# Mutations in an antibody Fv modelled against Cas2

The target is the CRISPR-associated endoribonuclease Cas2 from Ectothiorhodospiraceae.

Target sequence: MQTFIIGYDISGNRARRRAMKALEAYGTRVQRSVFEIHVRGEAQLRDLLARLREELAEEEGADLRAWRLTEEGRRQSATLSGEPLSPLPAVIIL

Starting Fv, numbered sequentially along each chain: VH: EVQLQQSGAELVRPGSSVKISCKGSGYDFTSLNMNWVKQRPGQGLEWIGQIMIFFDIVNYNGKFKGKATLTADKSSSTAYMQLSSLTSEDSAVYFCASSYDFLTQALDFWGQGTSVTVSS VL: DIVLTQSPASLTVSLGQRATISCRASESVQSRTRIYLHWYQQKPGQPPKLLIYRASRLESGIPARFSGSGSRTDFTLTINPVEADDVATYYCQQTRQLPYTFGGGTKLEIK

Computed backbone of the complex, before any changes:
């Protein structure tokens, strides 16, 4: 299991929405333009990277950055509220 | 200034292995992918594969699976390619190369090349 | 795998004339508007050098007499006017999908 923090600055609404959709398959949006994603192995990571490359293909000047978050780094992370960096979001299926 | 410095020429025997290095400087080594390209004497270019250093992923051209092994050492900013079970078909110049642009992946900068000669 | 077929295999032109090199892909190397076809120049004893990326965009430091055009499967590199420094082999490359592939090369010579 590999964890990444993904931040993006994408001007086009369609491209941004599609990039967010790709990231939602592997994680949760934790801030307006920031996702925490988890991938189980190389196959998932390859699929994600290929999809992001495709969805950003029409954008000039799109910026997307990735930070690898080790287990140690995750444990040593903090939020303003004092809760752990990666609380599980409530998923409601109605 | 980005520079890719490759290890020196190799003269090796059939059936052995060789490991070629590519040291990157002038940029954040882990942020870019490292590609390897083969060129036999008087022949064209073949893409061997790439190591996506930041993501710990290696993508191989199927022709080179089992022949080439791509690795990287982040602490020394050095990528490696090991060629195994060498034959005369492996005699070539091998280049490392990288792209600034993840989306386009055009190879912006190249190492100087490493000549491998497999002789009996 | 996407196969790139270059033509001609070799080309001889006079100094100051136009040289035209073709690259044809076995399937589209274009996704929506982005083209994943690039051109390289290689002189003997040197690594390849990127000339043009995304079919038509001139790499920094490359003279304007180099140009590229095309879309989807059919691409052209044009050198006009040809200068003595242009004696080299030219390769197209696609990065649309793995494995990335090169064309077979076109050797340019001057009469």
């Amino acid at each position: 299991m590999q964890t990444f923090i993904i931040g993006y600055d994408i001007s086009g609404n369609r491209a941004r929405r599609r990039a967010m959709k790709a990231l939602e398959a592997y994680g949760t949006r934790v801030q307006r333009s920031v996702f925490e994603i988890h991938v189980r192995g190389e196959a998932q990571l390859r699929d994600l990277l290929a999809r992001l490359r495709e969805e950003l293909a029409e954008e000039e000047g799109a910026d997307l950055r990735a930070w690898r978050l080790t287990e140690e780094g995750r444990r040593q992370s903090a939020t303003l509220s004092g809760e752990p960096l990666s609380p599980l979001p409530a998923v409601i299926i109605l | 200034e980005v520079q890719l410095q490759q290890s020196g020429a190799e003269l090796v025997r059939p059936g052995s292995s060789v490991k070629i290095s590519c040291k990157g400087s002038g940029y954040d080594f882990t942020s870019l992918n490292m590609n390897w390209v083969k060129q036999r004497p008087g022949q064209g270019l073949e893409w061997i594969g790439q190591i996506m250093i930041f993501f710990d992923i290696v993508n191989y051209n199927g022709k080179f699976k089992g022949k080439a092994t791509l690795t990287a050492d982040k602490s020394s900013s050095t990528a490696y390619m090991q060629l195994s079970s060498l034959t005369s078909e492996d005699s070539a110049v091998y280049f490392c190369a990288s792209s600034y642009d993840f989306l386009t992946q055009a190879l912006d900068f190249w190492g100087q090349g490493t000549s491998v000669t497999v002789s009996s | 795998d996407i196969v790139l077929t270059q033509s001609p295999a070799s080309l001889t032109v006079s100094l100051g004339q136009r040289a035209t090199i073709s690259c044809r892909a076995s399937e589209s190397v274009q996704s929506r508007t982005r083209i994943y076809l690039h051109w390289y120049q290689q002189k003997p004893g040197q690594p390849p050098k990127l000339l043009i990326y995304r079919a038509s965009r001139l790499e920094s430091g490359i003279p304007a007499r180099f140009s590229g055009s095309g879309s989807r499967t059919d691409f052209t590199l044009t050198i006009n006017p040809v200068e003595a420094d242009d004696v080299a082999t030219y390769y197209c490359q696609q990065t649309r999908q793995l494995p990335y592939t090169f064309g077979g090369g076109t050797k340019l010579e001057i009469k």

All structures and binding effects described here are computed, and none has been measured.

## VH p.Leu103Asp + VL p.Arg32Lys

Combining VH p.Leu103Asp with VL p.Arg32Lys is predicted to diminish binding sharply. In the parent sequence, VH Leu103 in CDR-H3 lies against Arg53 and Leu56 of a target helix, and its backbone hydrogen-bonds to Arg53. VL Arg32 in CDR-L1 forms a salt bridge with target Glu55, bonds to the Glu54 backbone and touches Glu58, although it sits near the like-charged Arg18. Aspartate removes nonpolar surface, while lysine keeps the charge with fewer hydrogen-bond donors. Either could matter, but the variant cannot be placed reliably on the target.

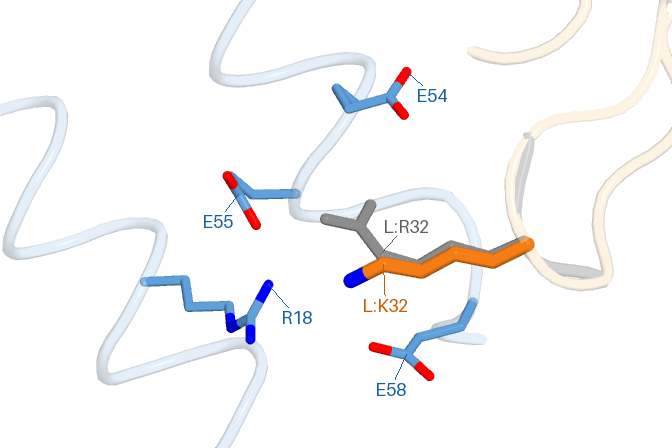
VL p.Arg32Lys overlaid on the parent pose, with the old side chain gray, the new one orange and target Arg18, Glu54, Glu55 and Glu58 blue. Only one of the repeated predictions is pictured each time, with dashes for its possible hydrogen bonds; the description keeps to bonds found in a majority of the models.

## VH p.Phe102Tyr + VL p.Thr33Trp + VL p.Thr95Ser

With VH p.Phe102Tyr, VL p.Thr33Trp and VL p.Thr95Ser, predicted binding is greatly reduced. In the parent, VH Phe102 rests on target Leu49, VL Thr33 grazes Glu58, and the VL Thr95 backbone bonds to Arg53. A hydroxyl beside a leucine or a bulky indole at the rim could be poorly accommodated, though no dependable pose is available to check either idea.

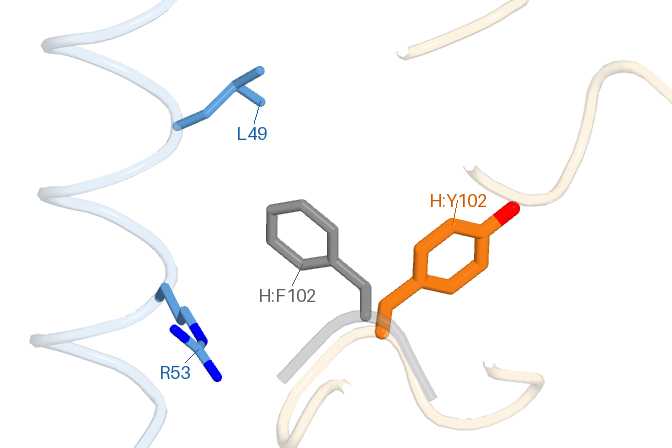
VH p.Phe102Tyr overlaid on the parent pose, with target Leu49 and Arg53.

## VH p.Met52Gln + VH p.Thr104Asp + VH p.Gln105Gly

The variant carrying VH p.Met52Gln, p.Thr104Asp and p.Gln105Gly has reduced predicted binding. VH Met52 in CDR-H2 originally covers target Leu49, while VH Thr104 bonds to target Arg53 through its backbone and VH Gln105 only brushes that arginine. Glutamine makes a hydrophobic contact polar, and glycine may loosen CDR-H3. The new binding mode is uncertain, and the three effects cannot be separated.

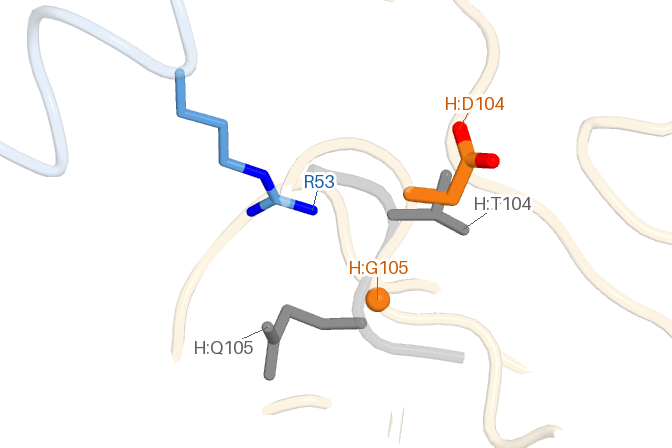
VH p.Thr104Asp and p.Gln105Gly, with target Arg53.

## VH p.Phe55Ala + VH p.Leu103Ala + VL p.Arg32Lys

Predicted binding is reduced by VH p.Phe55Ala, VH p.Leu103Ala and VL p.Arg32Lys together. The parent's VH Phe55 occupies a hydrophobic patch between a target helix (Leu45, Leu49) and its strands (Phe4, Ala66). Alanine would leave much of this patch uncovered, as it would the Arg53 and Leu56 surface beneath VH Leu103. Lysine may also alter how VL position 32 meets target Glu55. These remain inferences, since the model finds no trustworthy pose.

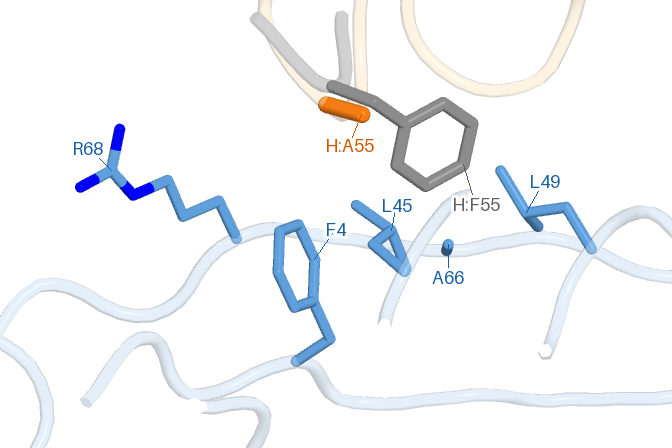
VH p.Phe55Ala, with target Phe4, Leu45, Leu49, Ala66 and Arg68.

## VH p.Ile57Gln + VL p.Tyr36Gln

Introducing VH p.Ile57Gln and VL p.Tyr36Gln is predicted to diminish binding strongly. In the parent, VH Ile57 sits against target Leu45 and Arg46, and VL Tyr36 lies against Arg53. Arginine offers an aliphatic stem and a flat guanidinium group, which can suit nonpolar and aromatic partners. Two polar amides probably cover these surfaces less well, although their placement is unresolved.

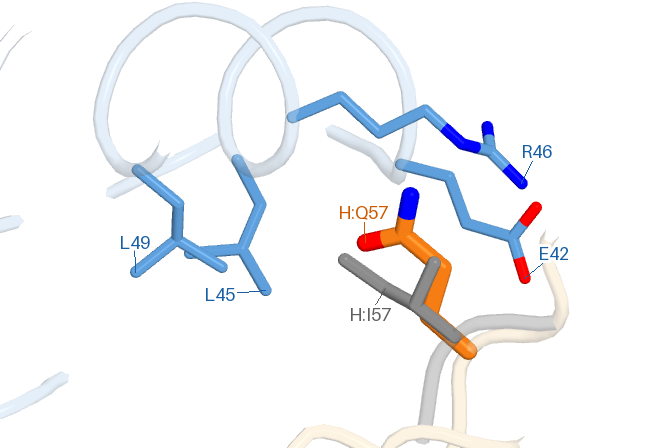
VH p.Ile57Gln overlaid on the parent pose, with target Glu42, Leu45, Arg46 and Leu49.

## VH p.Phe54Asp + VH p.Leu103Met

For VH p.Phe54Asp with p.Leu103Met, predicted binding is reduced. VH Phe54 originally spreads across target strand residues Phe4, Ala66, Trp67 and Arg68, with a backbone hydrogen bond to Arg68. Aspartate cannot supply that broad surface, and methionine is a more flexible, unbranched substitute for VH Leu103. The variant lacks a reliable pose, and neither mutation can be singled out.

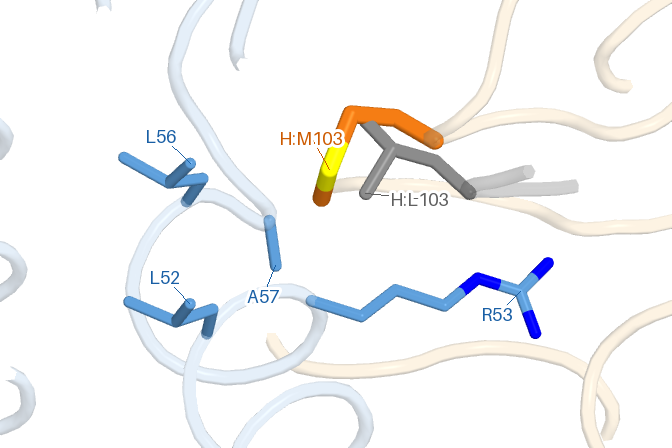
VH p.Leu103Met, with target Leu52, Arg53, Leu56 and Ala57.

## VH p.Phe54Glu + VH p.Phe55Trp

VH p.Phe54Glu with p.Phe55Trp leaves predicted binding essentially unchanged. VH Glu54 contacts target Arg65 and Ala66, giving up the phenylalanine's contacts with Phe4, Trp67 and Arg68. VH Trp55 keeps target Leu45, Leu49 and Ala66 and reaches Ile6 in place of Phe4. Elsewhere, VH Asp28 gains a salt bridge with target Arg65. The larger ring and new ion pair may offset the lost contacts. The parent sequence is retained.

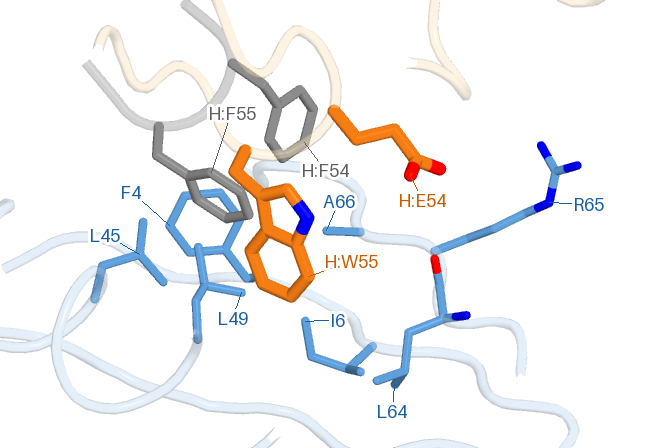
VH p.Phe54Glu and p.Phe55Trp, with target residues including Phe4, Ile6, Leu45, Leu49, Arg65 and Ala66.

## VH p.Phe55Tyr + VH p.Asn59Gln + VH p.Gln105Phe

Together, VH p.Phe55Tyr, p.Asn59Gln and p.Gln105Phe give greatly reduced predicted binding. Tyrosine brings a hydroxyl to the nonpolar patch beneath VH Phe55. Glutamine lengthens VH Asn59, which hydrogen-bonds to target Arg46, and phenylalanine adds bulk where VH Gln105 skims target Arg53. Each is a plausible liability, but the modelled complex is too uncertain to distinguish them.

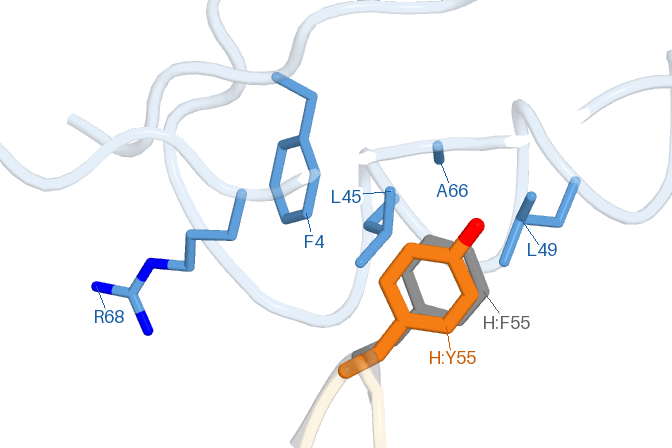
VH p.Phe55Tyr, with target Phe4, Leu45, Leu49, Ala66 and Arg68.

## VH p.Ile57Leu + VH p.Gln105Glu

The pair VH p.Ile57Leu and p.Gln105Glu is predicted to boost binding. VH Leu57 preserves the isoleucine's contacts with target Leu45 and Arg46 and extends to Glu42, suggesting that its branching suits this helix face. VH Glu105 still only grazes target Arg53. Its negative charge may help there, although no salt bridge appears. Both mutations enter the parent sequence.

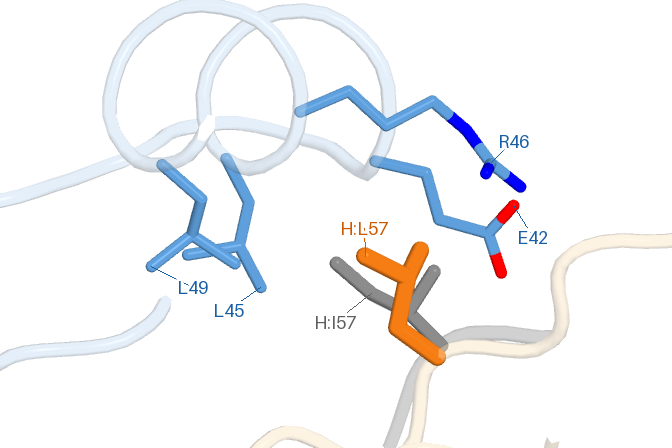
VH p.Ile57Leu, with target Glu42, Leu45, Arg46 and Leu49.

## VH p.Thr30Leu + VH p.Tyr100Lys + VH p.Thr104Ser

With VH p.Thr30Leu, p.Tyr100Lys and p.Thr104Ser, predicted binding is greatly improved. VH positions 30 (CDR-H1) and 100 (CDR-H3) make no persistent target contact before or after mutation. VH Ser104 keeps the backbone bond to target Arg53, and the salt bridge between VH Asp56 and target Arg68 is lost. These contacts do not explain the gain, which might instead involve loop conformation. All three mutations are carried forward.

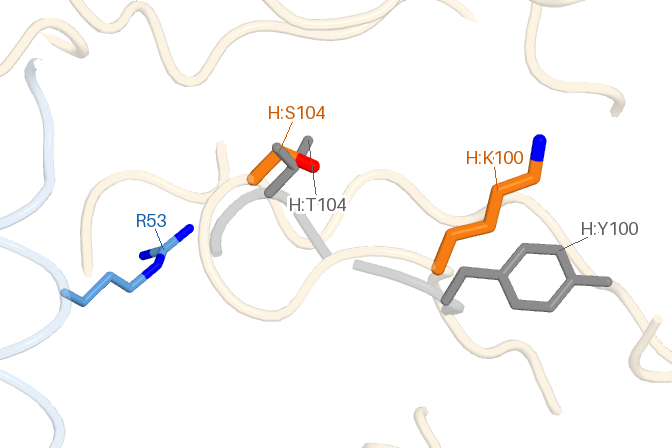
VH p.Thr104Ser and p.Tyr100Lys, with target Arg53.

## VH p.Asp28Asn + VH p.Phe54Leu + VL p.Ser31Leu

Adding VH p.Asp28Asn, VH p.Phe54Leu and VL p.Ser31Leu is predicted to diminish binding substantially. VH Leu54 keeps the backbone bond to target Arg68 but loses the ring's packing against Phe4, Ala66, Trp67 and Arg68. VL Leu31 touches target Glu54 without the hydrogen bond that serine made. VH position 28 has no lasting target contact in either form, so the other two mutations are the likelier causes.

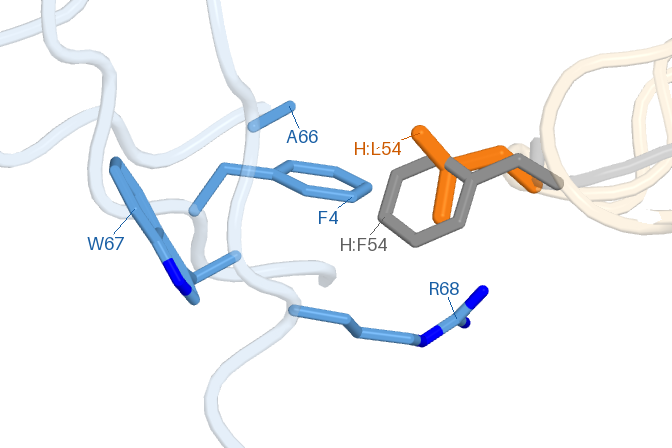
VH p.Phe54Leu, with target Phe4, Ala66, Trp67 and Arg68.

## VH p.Leu103Gly + VL p.Thr33Val

Predicted binding is sharply reduced when VH p.Leu103Gly accompanies VL p.Thr33Val. VH Gly103 retains the backbone bond to target Arg53 but has no side chain to cover Arg53 and Leu56. VL Val33 remains marginal, brushing target Glu58 and no longer Ala57. Farther away, VH Phe54 stops packing against target Arg68, VL Arg34 loses its bond to the Glu59 backbone, and a like-charge approach between VH Lys74 and target Arg68 disappears. The leucine may therefore help seat the wider interface.

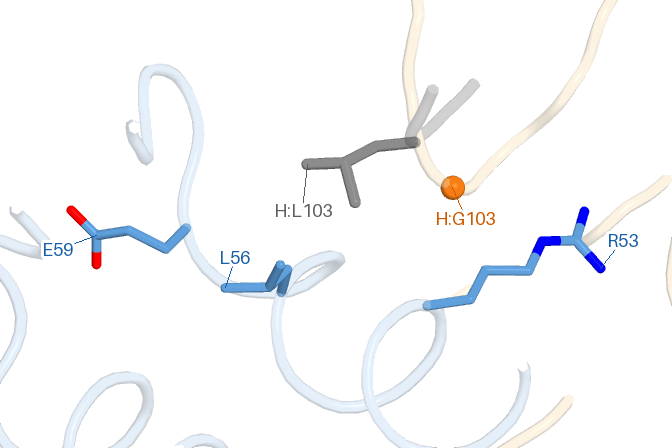
VH p.Leu103Gly, with target Arg53, Leu56 and Glu59.

## VH p.Leu57Gln + VH p.Leu103Glu

The combination of VH p.Leu57Gln and p.Leu103Glu is predicted to diminish binding severely. It replaces the leucine against target Glu42, Leu45 and Arg46 and the leucine against Arg53 and Leu56, and no credible pose results. Although glutamate could in principle pair with target Arg53, the outcome is consistent with earlier variants in suggesting that nonpolar coverage matters at these sites.

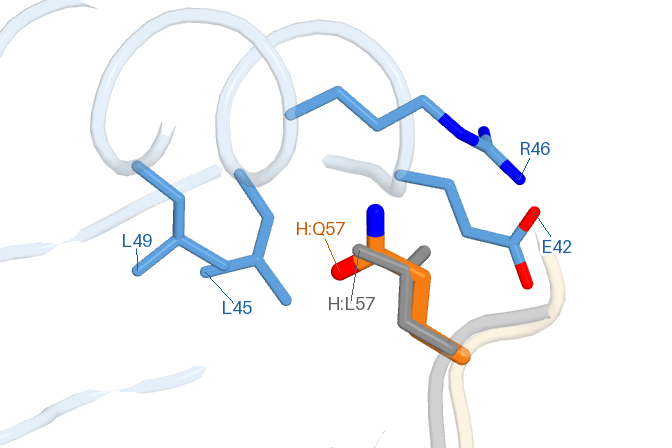
VH p.Leu57Gln overlaid on the parent pose, with target Glu42, Leu45, Arg46 and Leu49.

## VH p.Phe54Val + VL p.Tyr100Phe

For VH p.Phe54Val with VL p.Tyr100Phe, predicted binding is reduced. VH Val54 keeps only the backbone bond to target Arg68, and VL position 100 grazes target Arg53 with or without its hydroxyl. New contacts form between VH Phe55 and target Ala66, VH Asp56 and target Arg68, and VL Thr95 and target Arg53. They apparently fail to make up for the lost packing on the strands.

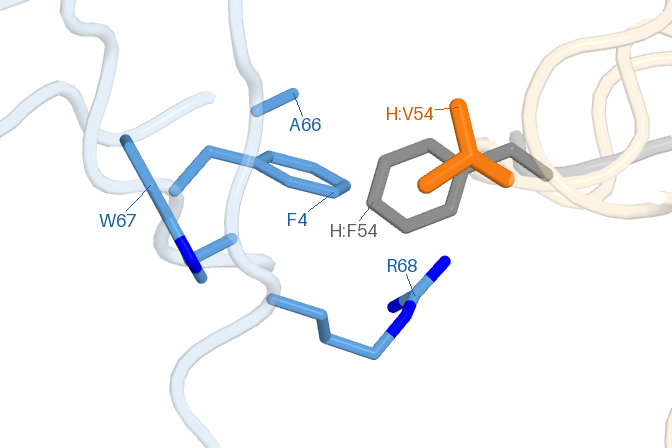
VH p.Phe54Val, with target Phe4, Ala66, Trp67 and Arg68.

## VH p.Asp28Thr + VH p.Ser104Asp

Predicted binding is improved by VH p.Asp28Thr together with p.Ser104Asp. VH position 28 still has no stable target contact, and VH Asp104 preserves the backbone bond to target Arg53. VL Arg34 gains a hydrogen bond to the target Glu60 backbone. An acid near Arg53 may be favorable, but no salt bridge is seen, and Asp104 also appeared alongside VH p.Met52Gln and p.Gln105Gly when predicted binding fell. Its own contribution is therefore unresolved. Both mutations are kept.

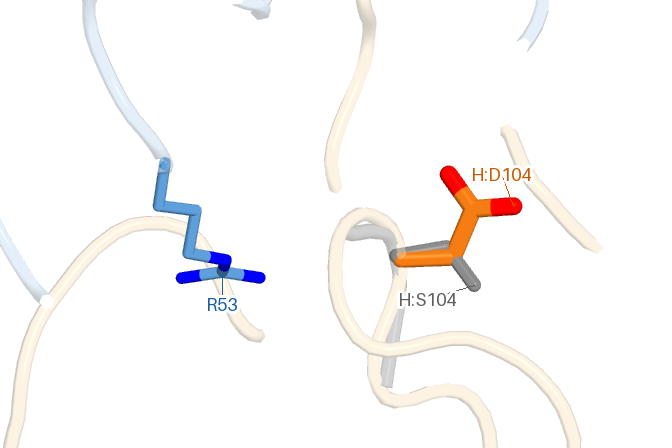
VH p.Ser104Asp, with target Arg53.

## VH p.Asp28Thr + p.Thr30Leu + p.Ile57Leu + p.Tyr100Lys + p.Thr104Asp + p.Gln105Glu

The best design carries these six VH mutations and the original VL. Its predicted binding is greatly improved over the starting Fv, and its interface is modelled with confidence.

Final sequence: VH: EVQLQQSGAELVRPGSSVKISCKGSGYTFLSLNMNWVKQRPGQGLEWIGQIMIFFDLVNYNGKFKGKATLTADKSSSTAYMQLSSLTSEDSAVYFCASSKDFLDEALDFWGQGTSVTVSS VL: DIVLTQSPASLTVSLGQRATISCRASESVQSRTRIYLHWYQQKPGQPPKLLIYRASRLESGIPARFSGSGSRTDFTLTINPVEADDVATYYCQQTRQLPYTFGGGTKLEIK

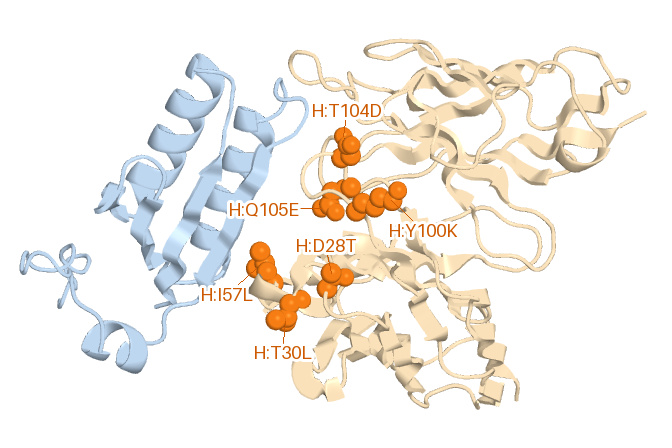
The final complex, with the target pale blue, the Fv pale orange and side chains that differ from the start as orange spheres.

## What the predictions favor against Cas2

The predictions favor nonpolar CDR-H2 side chains over the target's helix and adjacent strands. VH Phe54 covers target Phe4 and Ala66 through Arg68, VH Phe55 covers Phe4, Leu45 and Leu49, VH Met52 meets Leu49, and VH Leu57 spans Glu42, Leu45 and Arg46. Beside them, VH Asn59 and the VH Val58 backbone hydrogen-bond to target Arg46.

Target Arg53 is the hub for CDR-H3 and VL. In the final model, VH Phe102, VH Leu103 and VL Tyr36 lie against it, while VL Tyr100 and the backbones of VH Leu103, VH Asp104 and VL Thr95 bond to it. Every variant replacing VH Leu103 has reduced predicted binding, whereas VH positions 104 and 105 can accommodate acids.

The acidic stretch from target Glu54 to Glu60 is met by hydrogen-bond donors and positive charge. VL Ser31 and Arg96 engage Glu54, VL Arg32 engages Glu55, VL Arg54 and Arg57 pair with Glu60, and VL Arg34 bonds to the loop backbone.

The predictions argue against small or polar residues at VH 103, glutamine at VH 57, alanine or tyrosine at VH 55, and aliphatic replacements at VH 54. Of the variants altering VH 54 or 55, only Glu54 paired with Trp55 maintains predicted binding. Because every variant combines mutations, these position-by-position preferences remain inferences.